Point mutations in a nanobody designed against acylphosphatase

The target was acylphosphatase from Candidatus Parcubacteria bacterium: MKRLTLKIYGDVQNVFFRQNVLEVAKRLQLTGWVRNDKDGCVSVVAEGEEDKLIELLGYCSEGPKMSVVEDVVEKWEHIKSNKFEEFKIMY

The starting nanobody, numbered sequentially rather than by an antibody scheme, was: DVQLVESGGGLVQPGGSLRLSCAYSGSSSSKYDTDWYRQAPGKERELVAGILSLELLEADSTNYADSVKGRFTISRDSAKNTVYLQMNSLKPEDTAVYYCNAELPTSYSSYDYWGQGTQVTVSS

Modelled complex:
């Protein structure tokens, strides 16, 4: 079980980034959250199987059609068990 | 090595409140994910609440079991190196030994440490 934490830089807010991440994460059976940050970034915390988390990272690195992803800072952690029950948008 | 000492347990009437403490020594609590678990006699240990240290995002993230949402609050006081579980509106089914767990996740493994537990009894 892994945790992937992402900070996504670029023109990434107000382009449906969070809504698309939510849909992808649910399809991949990942739990956690996605949030717009005050500094203009999008933050993601996701927990689940590593191969599914790699898929989520790939999506976030591309971003939805209207976005411009300039950088993705990622942190991977090994965890014993899932700490979230679902995937949510955090406001 | 980090050590955890729980305190704040006791006997309380239904509807009452208790505040549990998980005091860290030997390392800073901000390095760890801190979870509260509980175990009633004859039952499996269950997760109650957690507070995750998300260093990349410079934030903590909290989570709760459905059975305690709205009644329990987990928090961190970094200055006192202590994680708290505020338990309100206590019910007889909250009776259990409560344990704090400190998990140190790394990129290749995770390590965890347990306190000895503190008894919470909710009874008239």
């Amino acid at each position: 079980m892994k945790r992937l934490t992402l900070k996504i830089y670029g023109d990434v807010q107000n382009v449906f980034f969070r809504q698309n991440v939510l849909e992808v994460a649910k399809r991949l059976q990942l739990t956690g959250w996605v949030r717009n940050d005050k500094d203009g970034c999008v933050s993601v915390v996701a927990e689940g199987e590593e191969d599914k988390l790699i898929e989520l990272l790939g999506y976030c690195s591309e971003g939805p059609k209207m976005s411009v992803v300039e950088d993705v800072v990622e942190k991977w952690e090994h965890i014993k068990s899932n700490k979230f029950e679902e995937f949510k948008i955090m406001y | 090595d980090v050590q955890l000492v729980e305190s704040g347990g006791g006997l309380v009437q239904p509807g009452g409140s208790l505040r549990l403490s998980c005091a860290y020594s030997g390392s800073s609590s901000s390095k760890y994910d801190t979870d509260w678990y509980r175990q009633a006699p004859g039952k499996e240990r269950e997760l109650v609440a957690g507070i995750l240290s998300l260093e990349l995002l410079e934030a903590d993230s909290t989570n709760y079991a459905d059975s305690v949402k709205g009644r329990f609050t987990i928090s961190r006081d970094s200055a006192k190196n202590t994680v708290y579980l505020q338990m309100n509106s206590l019910k007889p089914e909250d009776t259990a030994v409560y344990y704090c767990n400190a998990e140190l996740p790394t990129s290749y493994s995770s390590y965890d440490y347990w306190g000895q537990g503190t008894q919470v009894t909710v009874s008239s």

All structures and effects reported here were predicted by computation, not measured.

In step 1, mutating binder leucine 52 to glutamate was predicted to lower affinity. Leu52, in CDR2, had rested against target Arg3, Lys83 and Phe84, whereas the mutant could not be placed reliably. Despite its positive charges, this patch appeared to prefer a nonpolar partner. The starting design remained the current lead.

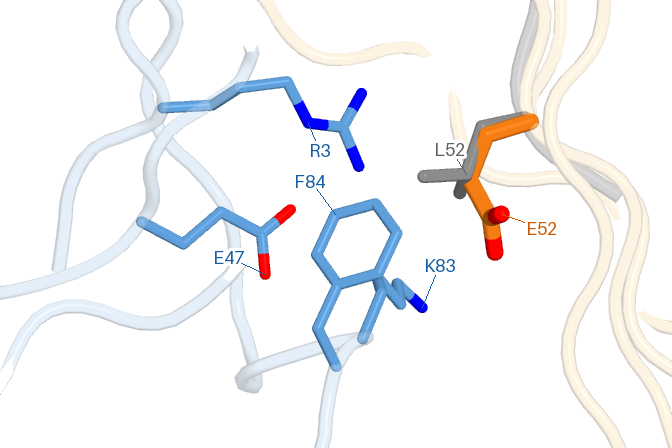
Leucine 52 (gray) to glutamate (orange), with target Arg3, Glu47, Lys83 and Phe84 (blue). Here and below, any dashes link polar atoms that lie close in one sampled model; the discussion ignores those that don't recur across predictions.

With serine 107 changed to glutamate in step 2, binding was expected to stay level. This CDR3 residue had grazed target Lys2 and Trp76. Glu107 made a backbone hydrogen bond to Lys2, but its charge formed no salt bridge. The mutation was not kept.

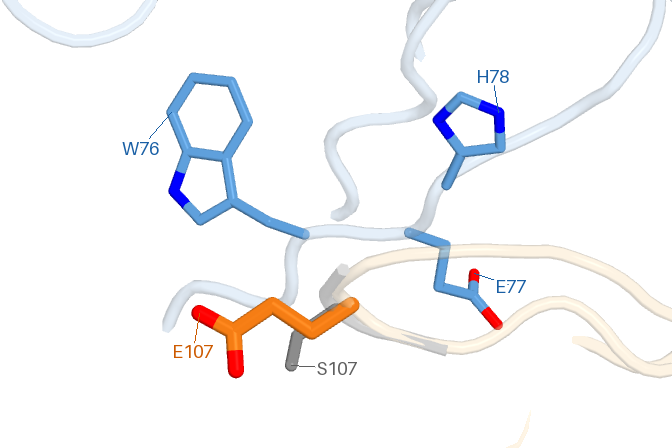
Serine 107 to glutamate, with target Trp76, Glu77 and His78.

Step 3, serine 110 to tyrosine in CDR3, gave a predicted interface about as good as the current lead's and was not adopted. Contact shifted from target His78 to Lys80, and binder Ser61 reached target Phe84. Lys80, however, lost a backbone hydrogen bond with binder Glu103 and its packing with binder Asp112, so gains and losses may have cancelled.

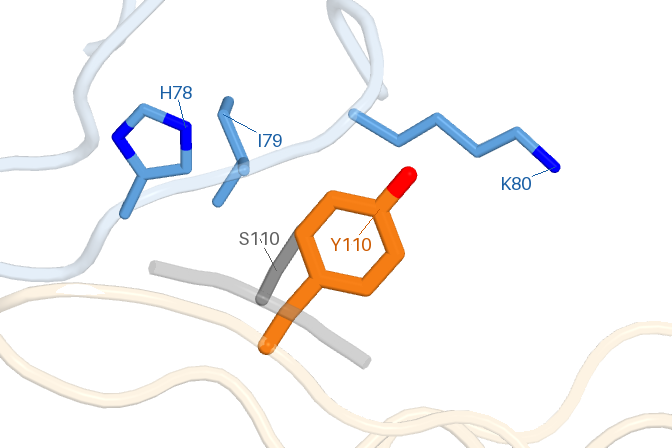
Serine 110 to tyrosine, with target His78, Ile79 and Lys80.

Threonine 106 to valine, in step 4, made little difference to modelled binding and was set aside. Both residues joined CDR3 to target His78 through a hydrogen bond between backbones, which does not require the threonine hydroxyl.

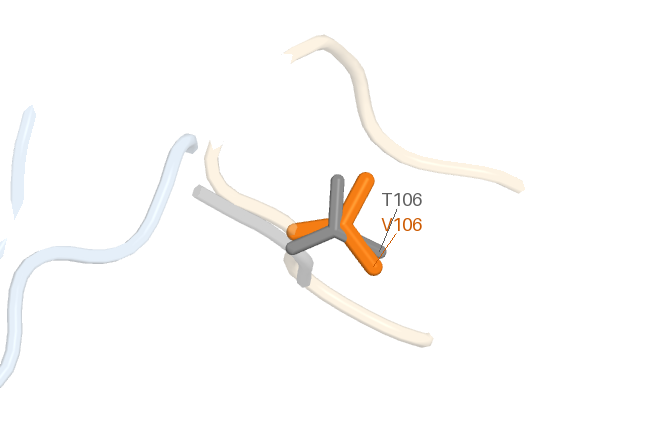
Threonine 106 to valine, with no target residue near enough to be drawn.

In step 5, serine 109 to threonine was predicted to preserve affinity. Either residue at this CDR3 position only brushed target His78, and the added methyl group found no new partner. Serine was retained.

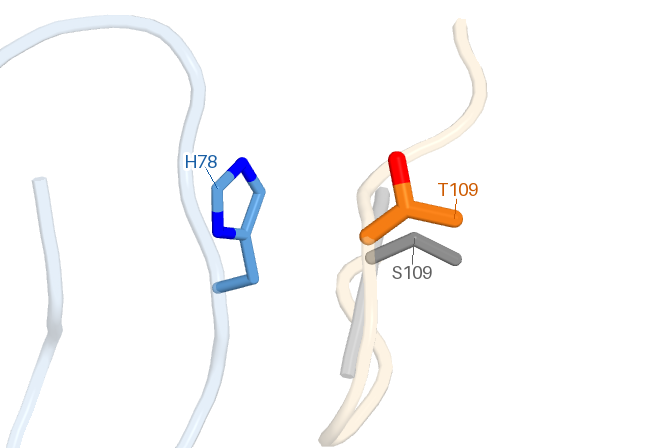
Serine 109 to threonine, with target His78.

With serine 109 changed to glutamate in step 6, binding was again expected to hold steady. The longer, charged side chain still made only marginal contact with target His78, suggesting a position at the edge of the interface. The current lead stood.

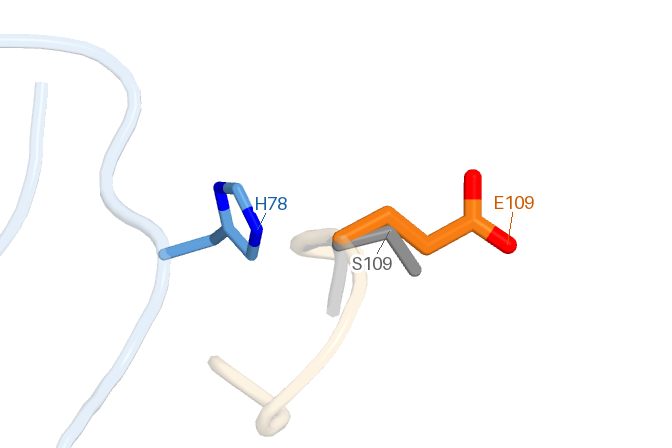
Serine 109 to glutamate, with target His78.

Step 7, leucine 52 to isoleucine, gave a better predicted interface. Ile52 kept the contacts with target Arg3, Lys83 and Phe84, and binder framework residue Ser61 now also lay against Phe84. Isoleucine is similarly nonpolar but branches nearer the backbone, a shape that may have fitted the patch more closely. This variant became the current lead.

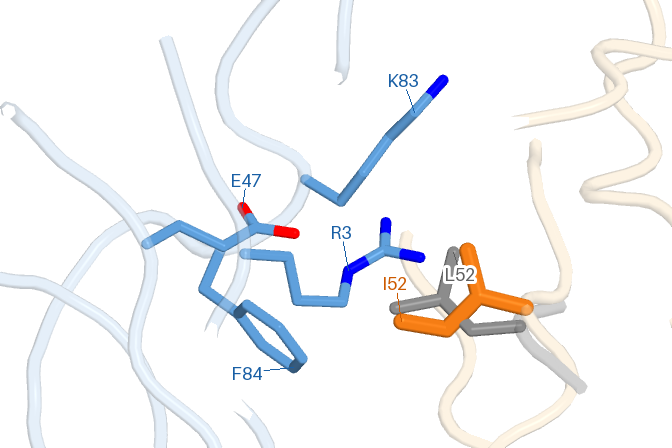
Leucine 52 to isoleucine, with target Arg3, Glu47, Lys83 and Phe84.

Serine 110 to asparagine, in step 8, was neutral for computed binding. In the current lead, Ser110 only skimmed target His78 and Lys80. Asn110 settled against Lys80 while binder Asp112 lost its packing there, apparently trading one contact for another. It was not carried forward.

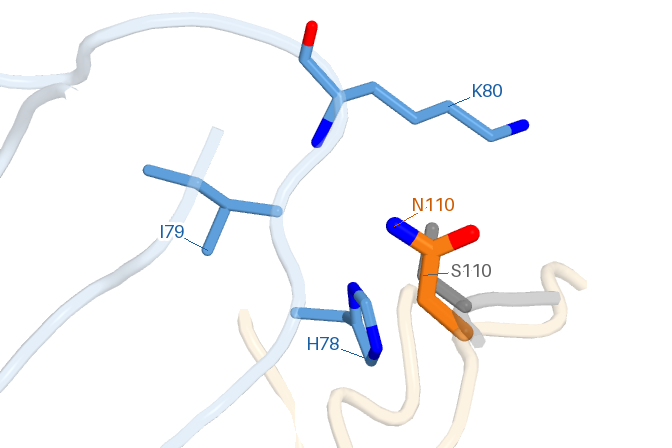
Serine 110 to asparagine, with target His78, Ile79 and Lys80.

In step 9, leucine 56 to glycine was predicted to lower affinity sharply. Leu56, in CDR2, had covered Thr5, Leu6, Lys7 and Val73 on the target's strands, and without it no dependable binding arrangement emerged. Lost nonpolar packing and a more flexible loop could both have contributed. Leucine was retained.

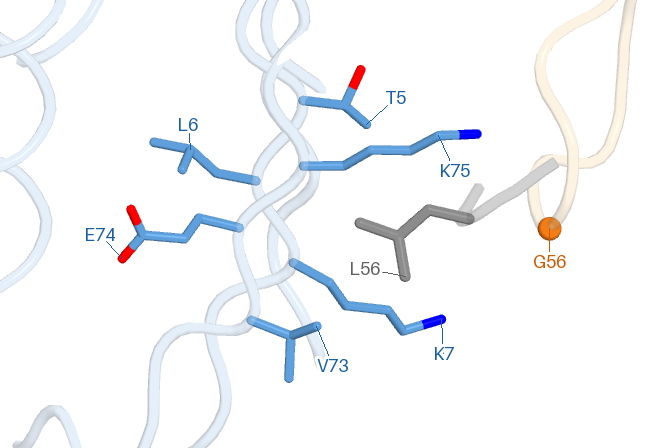
Leucine 56 to glycine, with target Thr5, Leu6, Lys7 and Val73.

With aspartate 33 changed to glycine in step 10, binding was expected to fall far below that of the current lead. Binder Asp33, in CDR1, had formed a salt bridge with target Arg3, and the mutant's position on the target was uncertain. The charge pair probably served as an anchor, and the mutation was rejected.

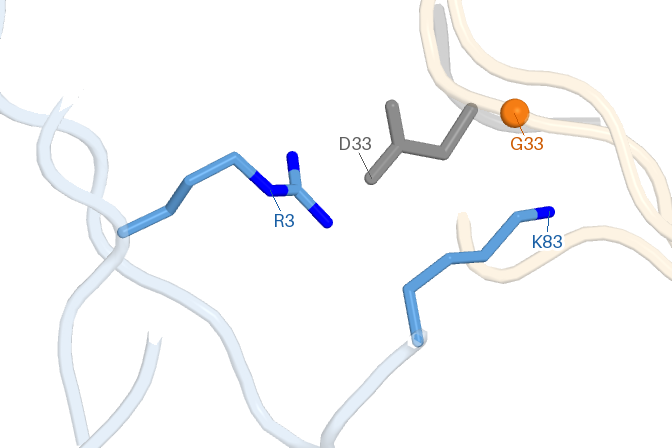
Aspartate 33 to glycine, with target Arg3 and Lys83.

Step 11, serine 110 to leucine, gave a poorer predicted interface and was dropped. Serine's faint contacts with target His78 and Lys80 gave way to no consistent contact, whereas the tolerated tyrosine and asparagine had both reached Lys80. So small a change in contacts did not fully explain the decline.

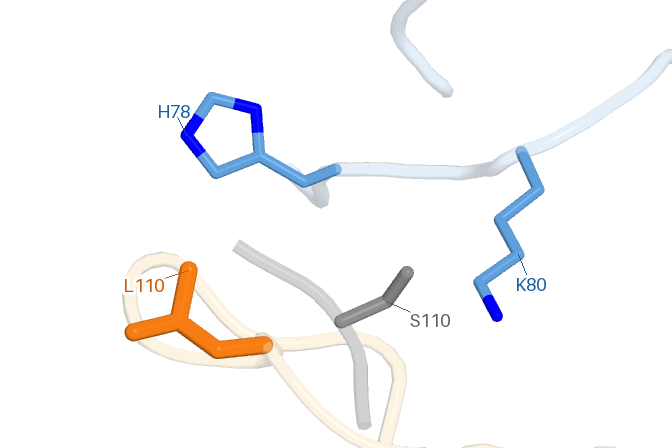
Serine 110 to leucine, with target His78 and Lys80.

Leucine 57 to phenylalanine, in step 12, was a loss for modelled binding. Leu57, in CDR2, had sat against target Thr5, Lys7, Trp33 and Ser43. The ring gave up Lys7 and added Leu6 and Val45, while binder Asp35 gained packing with target Lys83. Despite its wider reach, the rigid ring may have fitted less comfortably, and leucine stayed.

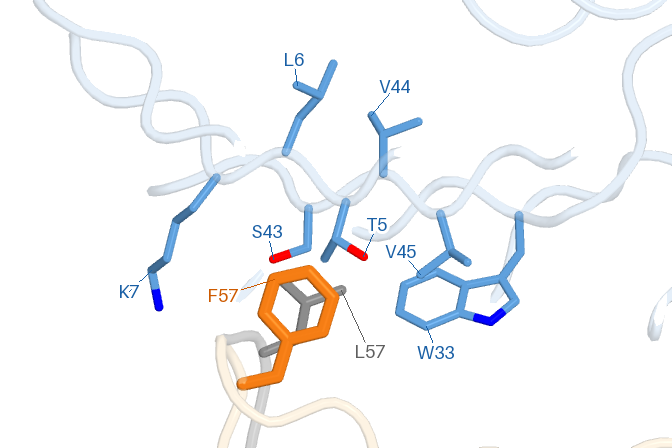
Leucine 57 to phenylalanine, with target Thr5, Leu6, Lys7, Trp33, Ser43 and Val45.

In step 13, isoleucine 52 to proline was predicted to reduce affinity greatly. Ile52 had engaged target Arg3, Lys83 and Phe84, but the mutant yielded no trustworthy complex. Proline restricts the backbone and lacks an amide hydrogen, so it may have distorted CDR2. It was discarded.

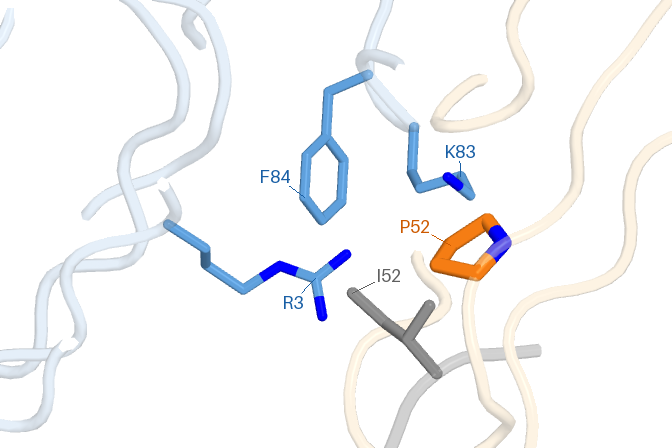
Isoleucine 52 to proline, with target Arg3, Lys83 and Phe84.

With isoleucine 52 changed to serine in step 14, binding was expected to decrease. A hydrogen bond to target Arg3 replaced the packing with Arg3, Lys83 and Phe84. Binder Asp35 and Leu47 gained packing with Lys83, binder Ser61 shifted from Phe84 to target Trp33, and binder Leu54 lost target Val45. The new contacts seemingly could not replace nonpolar bulk, and isoleucine was kept.

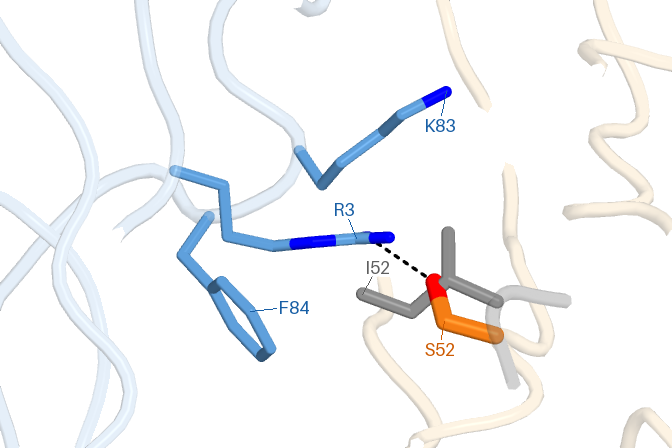
Isoleucine 52 to serine, with target Arg3, Lys83 and Phe84.

Step 15, leucine 56 to aspartate, gave a far worse predicted interface and was rejected. Asp56 formed a salt bridge with target Lys75 but abandoned Thr5, Leu6, Lys7 and Val73, and binder Ile52 lost its packing with target Arg3. As with glycine, the loss of nonpolar contact was the likely cause.

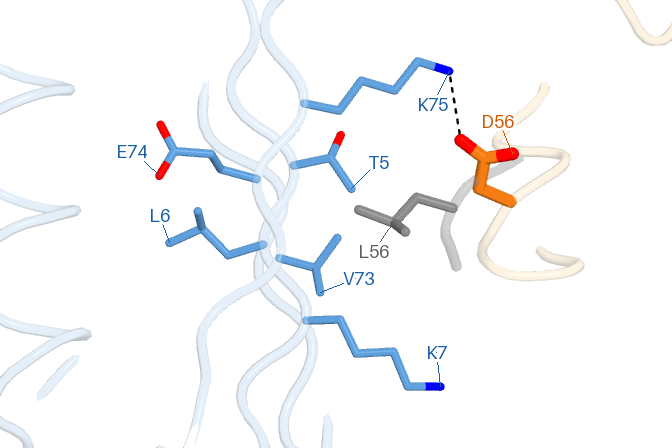
Leucine 56 to aspartate, with target Thr5, Leu6, Lys7, Val73 and Lys75.

Proline 105 to leucine, in step 16, was a large gain for computed binding. Both residues lay against target Glu77, and the differences arose elsewhere. Binder Leu57 gained a backbone hydrogen bond to target Arg35, and binder Ala59 met target Trp33. Target Lys80 lost its hydrogen bond with binder Glu103 and its packing with binder Glu103 and Asp112. Freeing CDR3 from proline may have let the nanobody seat differently, although the local contacts did not explain the gain. This variant, which retained Ile52, became the current lead.

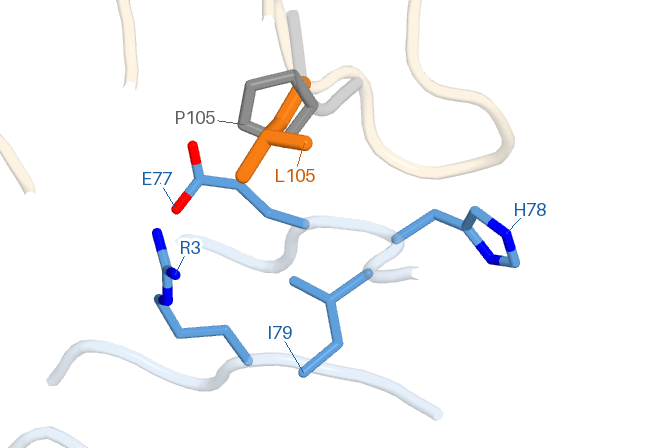
Proline 105 to leucine, with target Arg3, Glu77, His78 and Ile79.

In step 17, leucine 54 to valine was predicted to weaken affinity severely. Leu54, in CDR2, had spanned target Trp33 and Val45, whereas Val54 touched Thr5 and Val45. The shorter side chain apparently could not reach the broad tryptophan ring, so nonpolar character alone seemed insufficient. Leucine was retained.

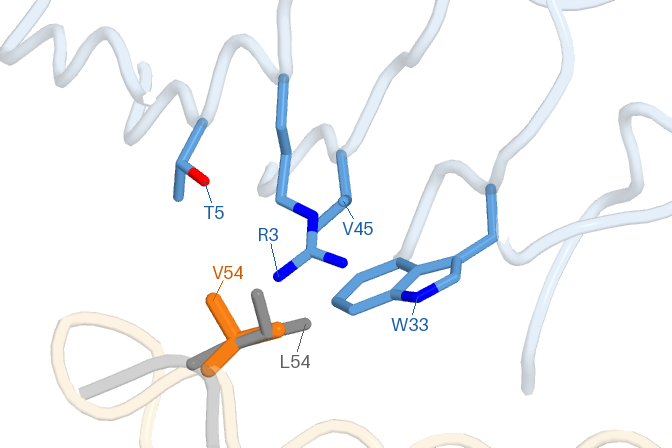
Leucine 54 to valine, with target Arg3, Thr5, Trp33 and Val45.

With tyrosine 108 changed to threonine in step 18, binding was expected to match that of the current lead. Both side chains at this CDR3 position made only glancing contact with target Lys2 and His78, suggesting that the ring contributed little. The mutation was not kept.

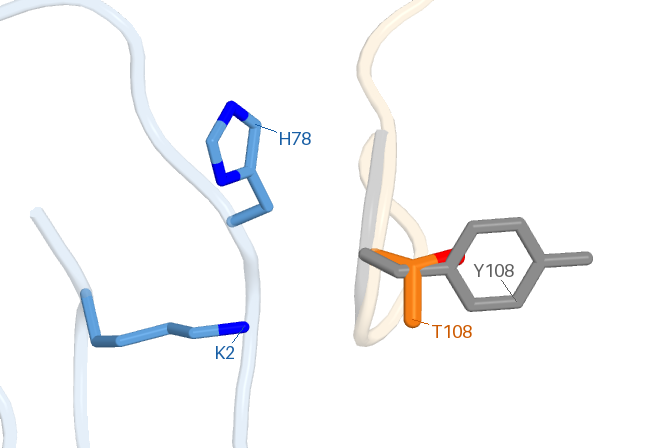
Tyrosine 108 to threonine, with target Lys2 and His78.

The best design combined leucine 52 to isoleucine with proline 105 to leucine. Its interface was modelled with confidence, and its predicted binding was far better than that of the starting nanobody.

Its sequence was: DVQLVESGGGLVQPGGSLRLSCAYSGSSSSKYDTDWYRQAPGKERELVAGIISLELLEADSTNYADSVKGRFTISRDSAKNTVYLQMNSLKPEDTAVYYCNAELLTSYSSYDYWGQGTQVTVSS

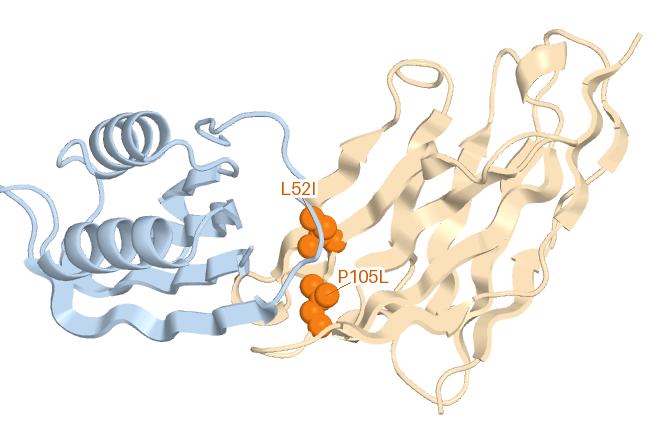
The final complex, with the target in pale blue, the binder in pale orange and the mutated Ile52 and Leu105 as orange spheres.

Overall, the predictions favored a binder that laid aliphatic CDR2 side chains across the target's strands and the nearby Phe84 loop. Isoleucine was preferred at binder position 52, against target Arg3, Lys83 and Phe84. Leucine was preferred at position 54, against target Trp33 and Val45; at 56, against Thr5, Lys7 and Val73; and at 57, against Thr5, Lys7, Trp33 and Ser43. The predictions also favored aspartate at binder position 33, paired with target Arg3, and leucine over proline at 105, beside target Glu77. Further salt bridges, never tested by mutation, linked binder Asp35 and Glu103 to target Lys83, binder Asp112 to target Lys80, and binder Lys69 to target Glu85.

The changes to avoid, according to the predictions, were acidic or very small residues at binder positions 52 and 56, proline at 52, a shorter side chain at 54, phenylalanine at 57, leucine at 110 and removal of the Asp33 side chain. A new hydrogen bond or salt bridge did not make up for lost nonpolar packing in CDR2. Binder positions 106 to 110 otherwise tolerated the mutations tried, with no predicted benefit.